# A nanobody against a Streptomyces anti-anti-sigma factor

An arginine projected from a helix of the target, a Streptomyces anti-anti-sigma factor. It was the only positively charged residue in a largely helical site of aliphatic and polar side chains. Every structure described here was a computed model of target and binder together, and every outcome was a prediction drawn from such models, with nothing measured.

Target sequence: MDGVTVAQYEGRGVRVVVARGSYDMHSITSLADALDTATREHRKVVLDASGITFADSTLLNLLILTHQATDLRVAAPTQQLRRVLELTGVDAVLTVRATVEEAAAC

Starting nanobody: DVQLVESGGGLVQPGGSLRLSCAASGFTDDDDATGWFRQAPGKEREFIGTIFDGFGITWYAVSEKGRFTISRDNSKNTLYLQMNSLRPEDTAVYYCARVALYEGGDFEIYWGQGTLVTVSS

A model of the two together, with the target as the first chain:
């Protein structure tokens, strides 16, 4: 069991991608595919990060690349993920909000 | 031992340019993120831009778009910050920082000593 799941839905005019699990170079493919599809179909995409338990440079790079292709927002990161986003400066590039609703509305 | 050393700071007139360098030594992991921050007197530390060592992708704070460029020389393990069209509000101590990301979600951050940039007066 790889410990990752990716789901998608649409609401409030945006695509929401829900990611759960630990993401690294070995587990990233399903999320990368979902985000790639979302960028081709939508101008605004929200990543629900509430279930992301681990992230390394692979995930952070994917987030930056996705944002370059569309308006990516990150919602509900765990405290640890939020610290990583802050220390790497990713939160200065991406919109990060506490809830999916807030990320979608701005 | 792990070390980051900034250089290239100094006094410059408004509209001028400077190139800062950050020499990294003692690092063995190429998955790290290395970037530039600054802190003006009495203000919070401000993000400028970052590059991932392994991927070579850069990103910048929106406010610095188009004036600042990050580049690197992997053979020398040196990161550069090219700053153009400098303004008095760019006056700050500029820091190089490296974030090492580990399995399990742990991380470490390493800071250089800083190099002072003063834009005119």
């Amino acid at each position: 069991m790889d410990g990752v799941t990716v789901a998608q839905y649409e609401g409030r005019g945006v695509r929401v991608v829900v990611a759960r699990g630990s993401y690294d170079m070995h587990s990233i493919t399903s999320l990368a595919d979902a985000l790639d599809t979302a960028t081709r179909e939508h101008r605004k995409v929200v990543l629900d990060a509430s279930g992301i338990t681990f992230a390394d440079s692979t995930l952070l790079n994917l987030l930056i690349l996705t944002h370059q292709a569309t308006d990516l927002r990150v919602a509900a990161p765990t405290q640890q993920l939020r610290r990583v986003l802050e220390l790497t400066g990713v939160d200065a590039v991406l919109t990060v909000r506490a809830t999916v609703e807030e990320a979608a509305a701005c | 031992d792990v070390q980051l050393v900034e250089s290239g700071g100094g006094l410059v007139q408004p509209g001028g340019s400077l190139r800062l360098s950050c020499a990294a030594s003692g690092f063995t992991d190429d998955d790290d993120a290395t970037g530039w921050f600054r802190q003006a007197p009495g203000k919070e530390r401000e993000f400028i831009g970052t590059i991932f060592d392994g991927f070579g992708i850069t990103w910048y704070a929106v406010s610095e778009k188009g004036r600042f460029t990050i580049s690197r020389d992997n053979s020398k393990n040196t990161l550069y910050l090219q700053m153009n069209s400098l303004r008095p509000e760019d006056t700050a101590v500029y820091y190089c920082a490296r974030v090492a990301l580990y399995e399990g979600g742990d991380f470490e951050i390493y800071w250089g000593q800083g190099t002072l940039v003063t834009v005119s007066s």

Residues are numbered sequentially along each chain, without an antibody numbering scheme. At the start, the nanobody's CDR2 loop lay along the target helix from S57 to L65 and reached the stretch from T88 to V93. CDR3 met the target helix bearing R83, V84 and L87, and the loop around F54 and D56. Each candidate was made from, and compared with, the best design so far, called the parent.

## 1. Positions 99 and 102

A candidate combining V to P at position 99 with Y to P at position 102 underperformed in silico. In the parent's CDR3, V99 rested against target L87 and T88, while Y102 grazed target F54. The candidate could not be placed reliably on the target. Proline restricts the backbone and may have distorted the loop, but neither substitution could be blamed alone.

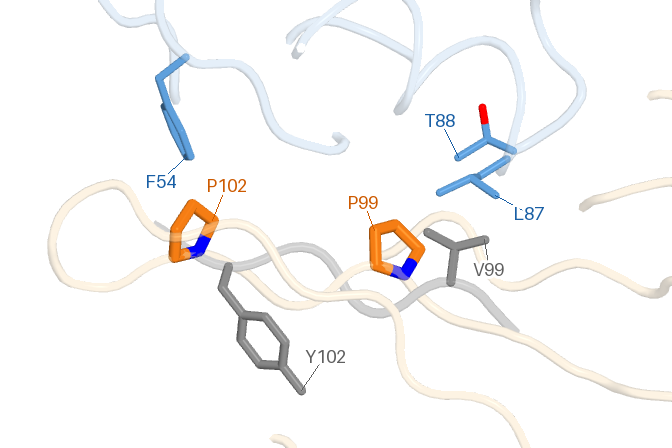
V to P at position 99 and Y to P at position 102, with old side chains in gray, new ones in orange, and target F54, L87 and T88 in blue. Here and below, any dashes link polar atoms that lie close in one sampled model; the description keeps to bonds found in a majority of the models.

## 2. Position 103

Changing E to A at position 103 left predicted binding about the same. The CDR3 glutamate had lain against target F54, which alanine only brushed. That contact apparently contributed little, and the parent was kept.

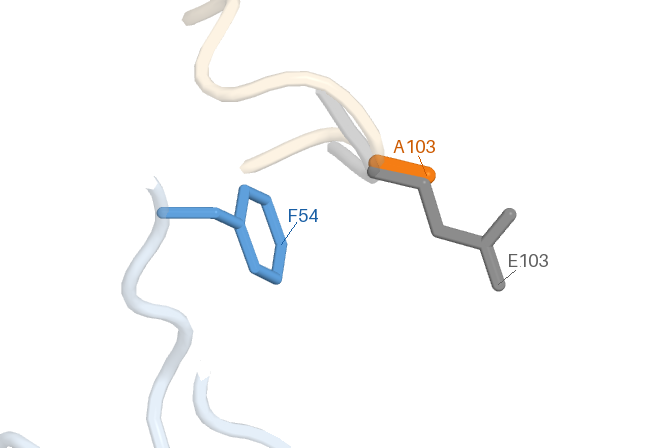
E to A at position 103, beside target F54.

## 3. Position 101

With L to V at position 101, the nanobody was predicted to bind more weakly. This CDR3 leucine had contacted target D56 and V84, whereas the valine candidate had no dependable binding geometry. Valine is shorter and branches next to the backbone, so it may have lacked the necessary reach.

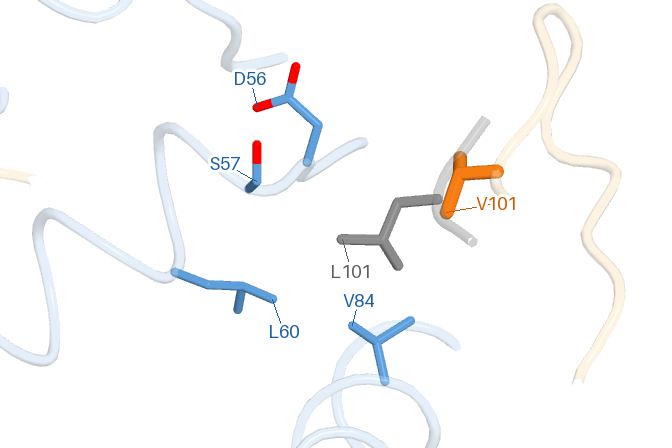
L to V at position 101, overlaid on the parent's pose, with target D56, S57, L60 and V84.

## 4. Position 103

The substitution of E to F at position 103 was expected to hurt. An aromatic ring might in principle have improved on glutamate's contact with target F54, but no convincing complex emerged. Since alanine had been tolerated, the bulky ring was a likelier cause than the lost charge.

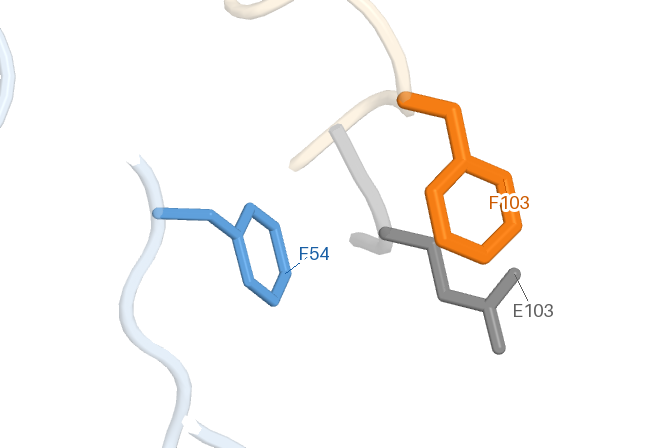
E to F at position 103, beside target F54.

## 5. Position 109

The candidate carrying I to D at position 109 outperformed the starting design in silico and became the parent. Both side chains touched target L87 from CDR3. Elsewhere, binder W59 gained a hydrogen bond to the backbone of target T88 and binder F107 reached target Q80, while binder I57 lost target L65. A carboxylate plausibly suited the neighborhood of target R83, although this model showed no direct pairing.

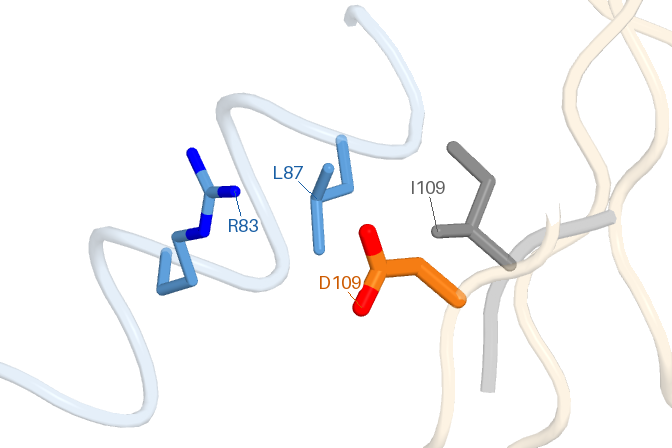
I to D at position 109, with target R83 and L87.

## 6. Position 101

Substituting L to F at position 101 was expected to help, and the change was carried forward. Phenylalanine kept leucine's contacts with target D56 and V84 and added S57 and L60, suggesting that the ring better filled the space between the helices. Binder I57 also settled against target I64 and L65, and binder D31 no longer sat near the like charge of target D56.

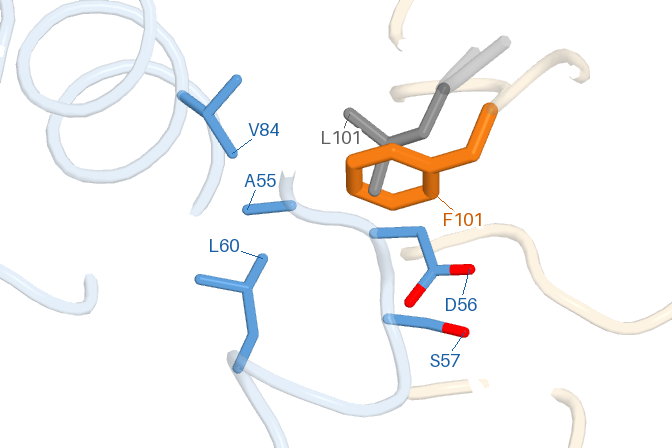
L to F at position 101, with target A55, D56, S57, L60 and V84.

## 7. Position 107

With F to E at position 107, the candidate was predicted to bind far more weakly. The CDR3 phenylalanine had covered target Q80, R83, V84 and L87. Glutamate formed a hydrogen bond to Q80 and a salt bridge with R83 and still touched V84, but it gave up L87. The polar gains apparently could not repay the loss of the ring's broad nonpolar surface.

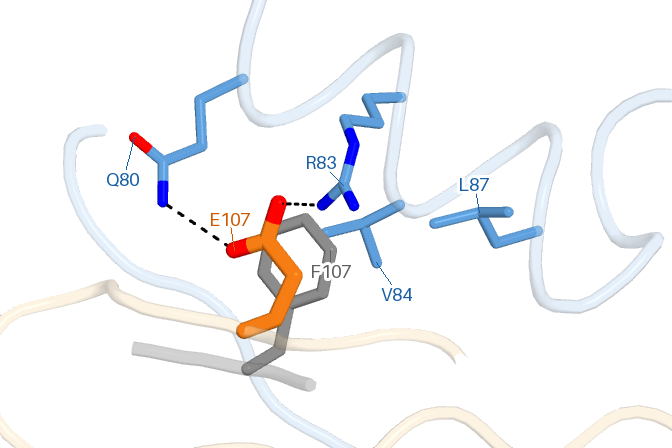
F to E at position 107, with target Q80, R83, V84 and L87.

## 8. Position 109

The candidate with D to W at position 109 underperformed by a wide margin in silico. In the current parent's model, D109 formed a salt bridge with target R83 as well as touching L87. Tryptophan kept only L87, and CDR2 lost contacts with target T58, I64 and L65. Beyond removing the charge pair, the large indole may have shifted how the nanobody sat.

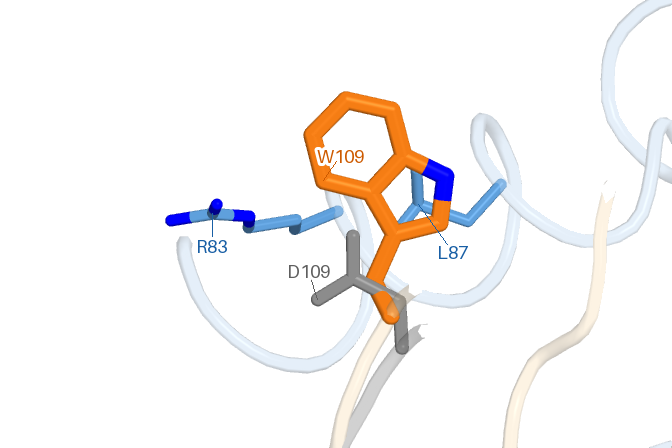
D to W at position 109, with target R83 and L87.

## 9. Position 102

Changing Y to L at position 102 made no appreciable difference to the prediction, so the parent stood. Each side chain merely skimmed target F54, as befitted a position on the fringe of the interface.

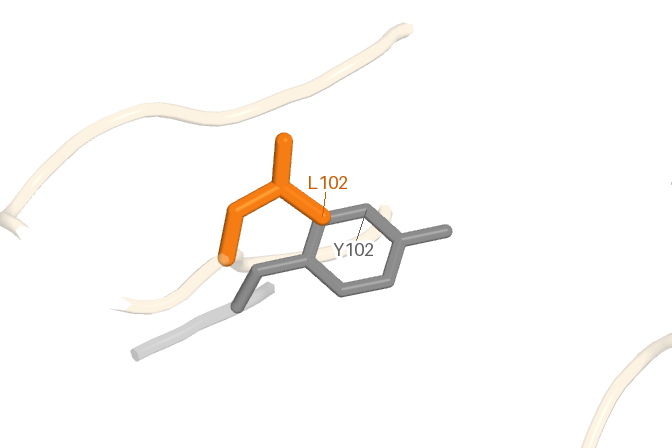
Y to L at position 102, with no target residue near enough to be drawn.

## 10. Position 107

The substitution of F to Q at position 107 was expected to hurt severely. Glutamine hydrogen-bonded to target Q80 and lay against Q80 and V84, but lost the ring's contacts with R83 and L87. Binder F101 also exchanged target L60 for A55. Because neutral glutamine and charged glutamate both fared badly, the missing ring was the likeliest common cause.

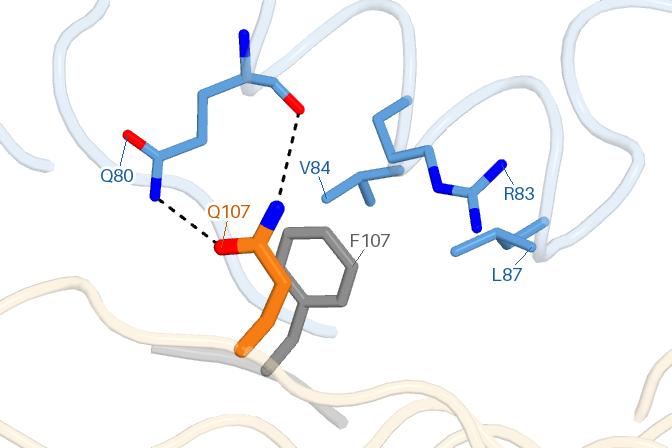
F to Q at position 107, with target Q80, R83, V84 and L87.

## 11. Position 109

After D to Q at position 109, predicted binding was weaker. Glutamine preserved the contact with target L87 but lost the salt bridge to R83, with no other contact changing. This suggested that polarity alone was insufficient and that aspartate's negative charge mattered.

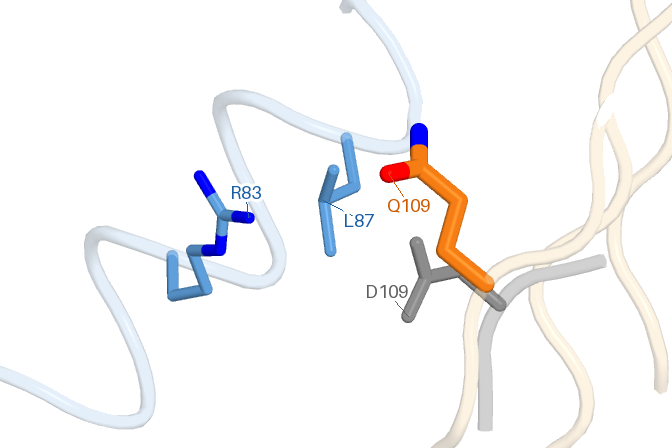
D to Q at position 109, with target R83 and L87.

## 12. Positions 55 and 57

Pairing F to N at position 55 with I to L at position 57 gave a candidate predicted to bind more tightly, and it became the parent. In CDR2, F55 had lain across target S57, T58 and N61, whereas asparagine made a hydrogen bond to N61. Leucine retained isoleucine's contacts with target I64 and L65 and added N61. An amide facing the polar part of the helix and a leucine facing its nonpolar part made chemical sense, but their contributions could not be separated.

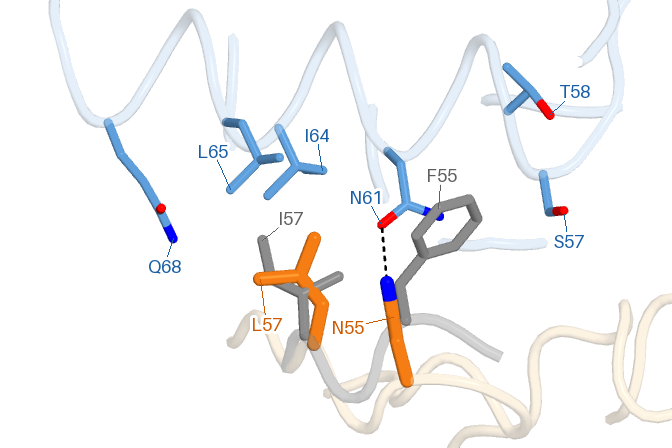
F to N at position 55 and I to L at position 57, with target S57, T58, N61, I64, L65 and Q68.

## 13. Position 52

The candidate bearing F to L at position 52 outperformed its parent in silico and replaced it. The CDR2 ring had touched target S57, L60 and N61, while leucine touched only N61. Meanwhile, the backbone of binder D31 in CDR1 gained a hydrogen bond to target S57. The smaller side chain may have made room for CDR1 to approach.

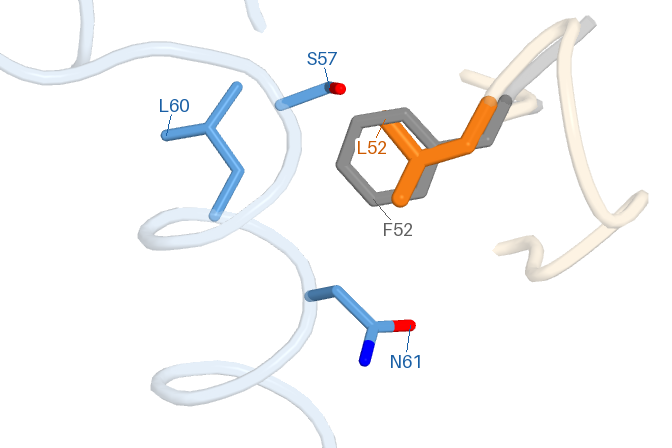
F to L at position 52, with target S57, L60 and N61.

## 14. Position 103

In this newer parent, E to A at position 103 was again predicted to be neutral and was not adopted. Neither side chain held a persistent contact with the target, so shortening the residue removed little.

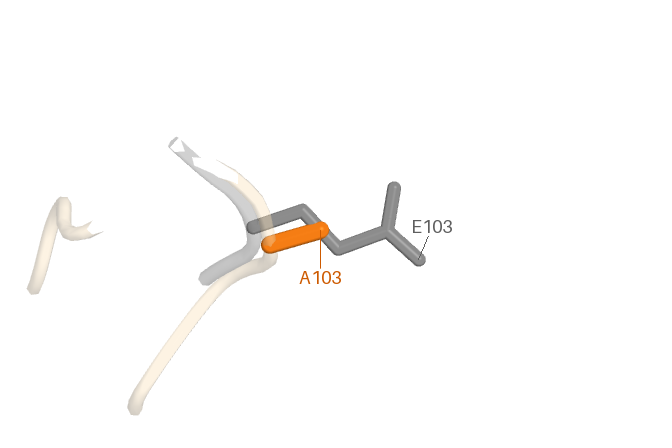
E to A at position 103, with no target residue close enough to appear.

## 15. Position 31

With D to S at position 31, the candidate performed on a par with the parent in silico and was set aside. Aspartate had once more been lying near target D56, and serine removed that meeting of like charges while keeping the backbone hydrogen bond to target S57. The repulsion was presumably mild, and the backbone bond was available to either residue.

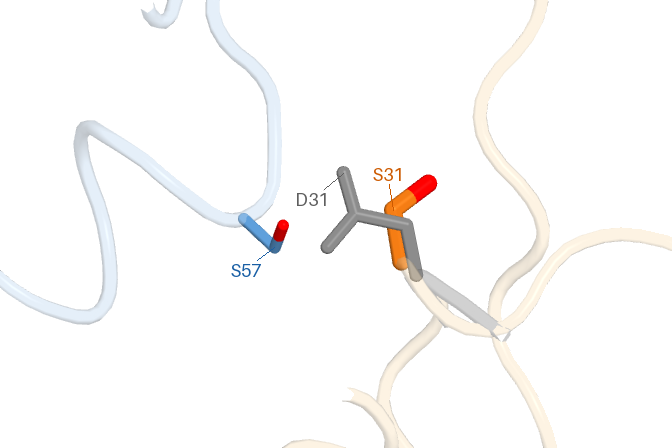
D to S at position 31, beside target S57.

## 16. Position 101

Changing F to K at position 101 was expected to hurt. Phenylalanine had nestled among target A55, D56, S57, L60 and V84, and lysine abandoned them all for target F54. It formed no salt bridge with D56. A charged amine was probably ill suited to this partly nonpolar space, despite the neighboring acid.

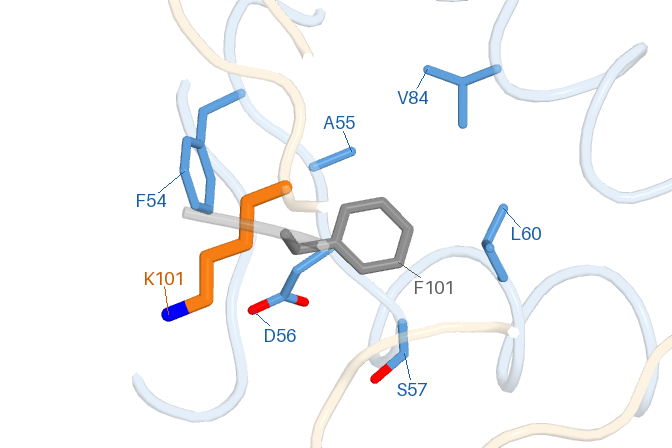
F to K at position 101, with target F54, A55, D56, S57, L60 and V84.

## 17. Positions 54 and 102

Together, G to F at position 54 and Y to L at position 102 left the prediction essentially unchanged, and neither was retained. The new CDR2 ring met target S57 and N61, where glycine had made no lasting contact. Binder L102, like the tyrosine before it, scarcely reached target F54. The contacts did not explain why the added packing brought no benefit.

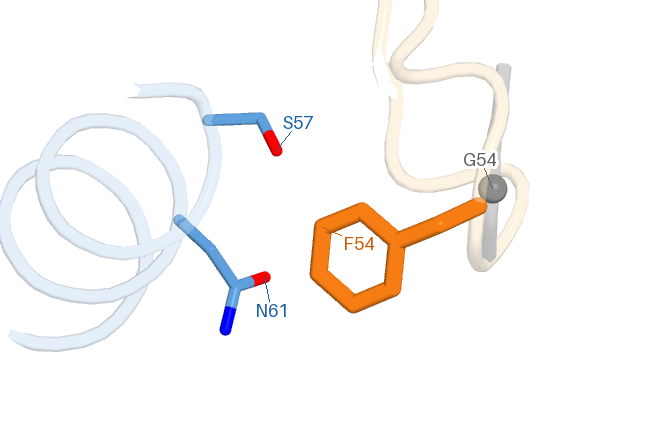
G to F at position 54, with target S57 and N61.

## 18. Positions 57 and 101

A candidate with L to I at position 57 and F to M at position 101 was predicted to bind more weakly. Isoleucine kept target L65 but lost N61 and I64. Methionine kept target D56, S57, L60 and V84 but lost A55. Packing thinned at both positions, so either substitution, or both, could have been responsible.

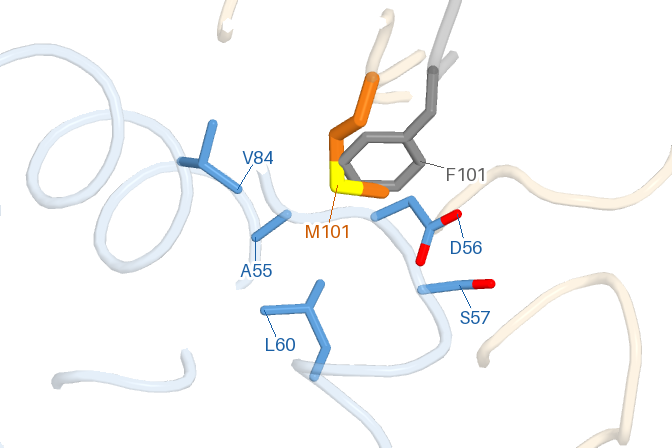
F to M at position 101, with target A55, D56, S57, L60 and V84.

## 19. Position 59

With W to M at position 59, the candidate underperformed in silico. The CDR2 tryptophan had pressed against target I64, T88, V90 and V93 and hydrogen-bonded to the T88 backbone. Methionine kept the aliphatic partners but lost T88, and the hydrogen bond from binder T50 to that backbone also disappeared. New contacts from binder F37, F47 and L52 did not compensate. The indole's combination of a broad face and a hydrogen-bond donor probably suited this patch.

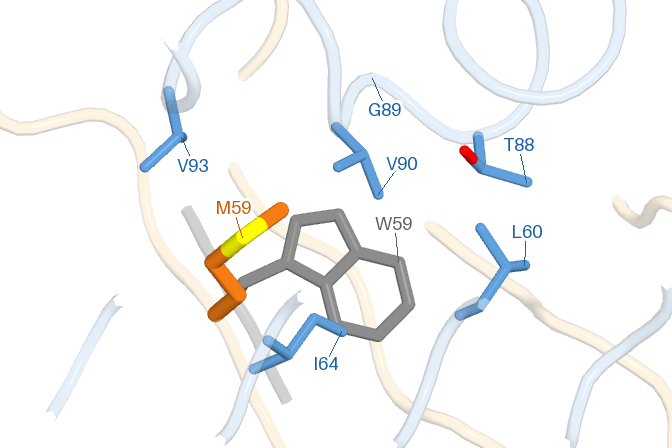
W to M at position 59, with target L60, I64, T88, G89, V90 and V93.

## The resulting design and what the target favored

Candidate 13 was the best design overall. It carried F to L at position 52, F to N at position 55, I to L at position 57, L to F at position 101 and I to D at position 109. It was predicted to bind far more tightly than the starting nanobody, and its interface was modeled with confidence.

Final nanobody: DVQLVESGGGLVQPGGSLRLSCAASGFTDDDDATGWFRQAPGKEREFIGTILDGNGLTWYAVSEKGRFTISRDNSKNTLYLQMNSLRPEDTAVYYCARVAFYEGGDFEDYWGQGTLVTVSS

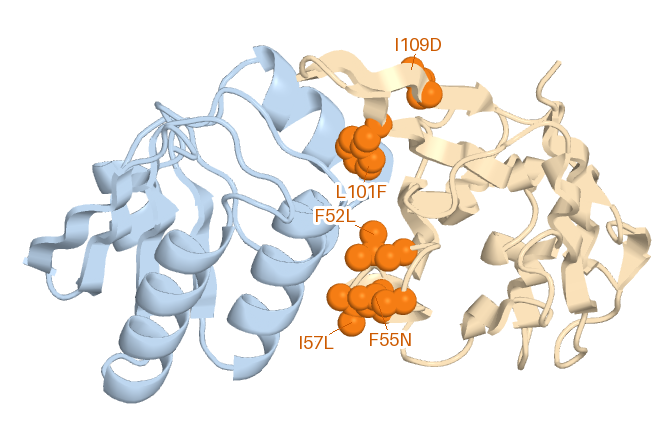
The whole final complex, with the target in pale blue, the binder in pale orange, and side chains that differ from the start as orange spheres.

The predictions favored an interface carried by aromatic binder residues: W59 against target I64, T88, V90 and V93, F101 between target D56, L60 and V84, and F107 along the target helix from Q80 to L87. Beside these, they favored aspartate at binder position 109 near target R83, although the salt bridge appeared in only some models and was absent from the final one. Around target N61, they preferred leucine to phenylalanine at binder position 52, along with N55 and L57 as a pair.

Binder positions 31, 54, 102 and 103 tolerated certain substitutions without benefit. The predictions disfavored the paired prolines in CDR3, phenylalanine at 103, valine or lysine at 101, methionine at 59 and glutamine at 109. Above all, they argued against placing tryptophan at 109 or trading the ring at 107 for a polar side chain, even one that made a new hydrogen bond or salt bridge.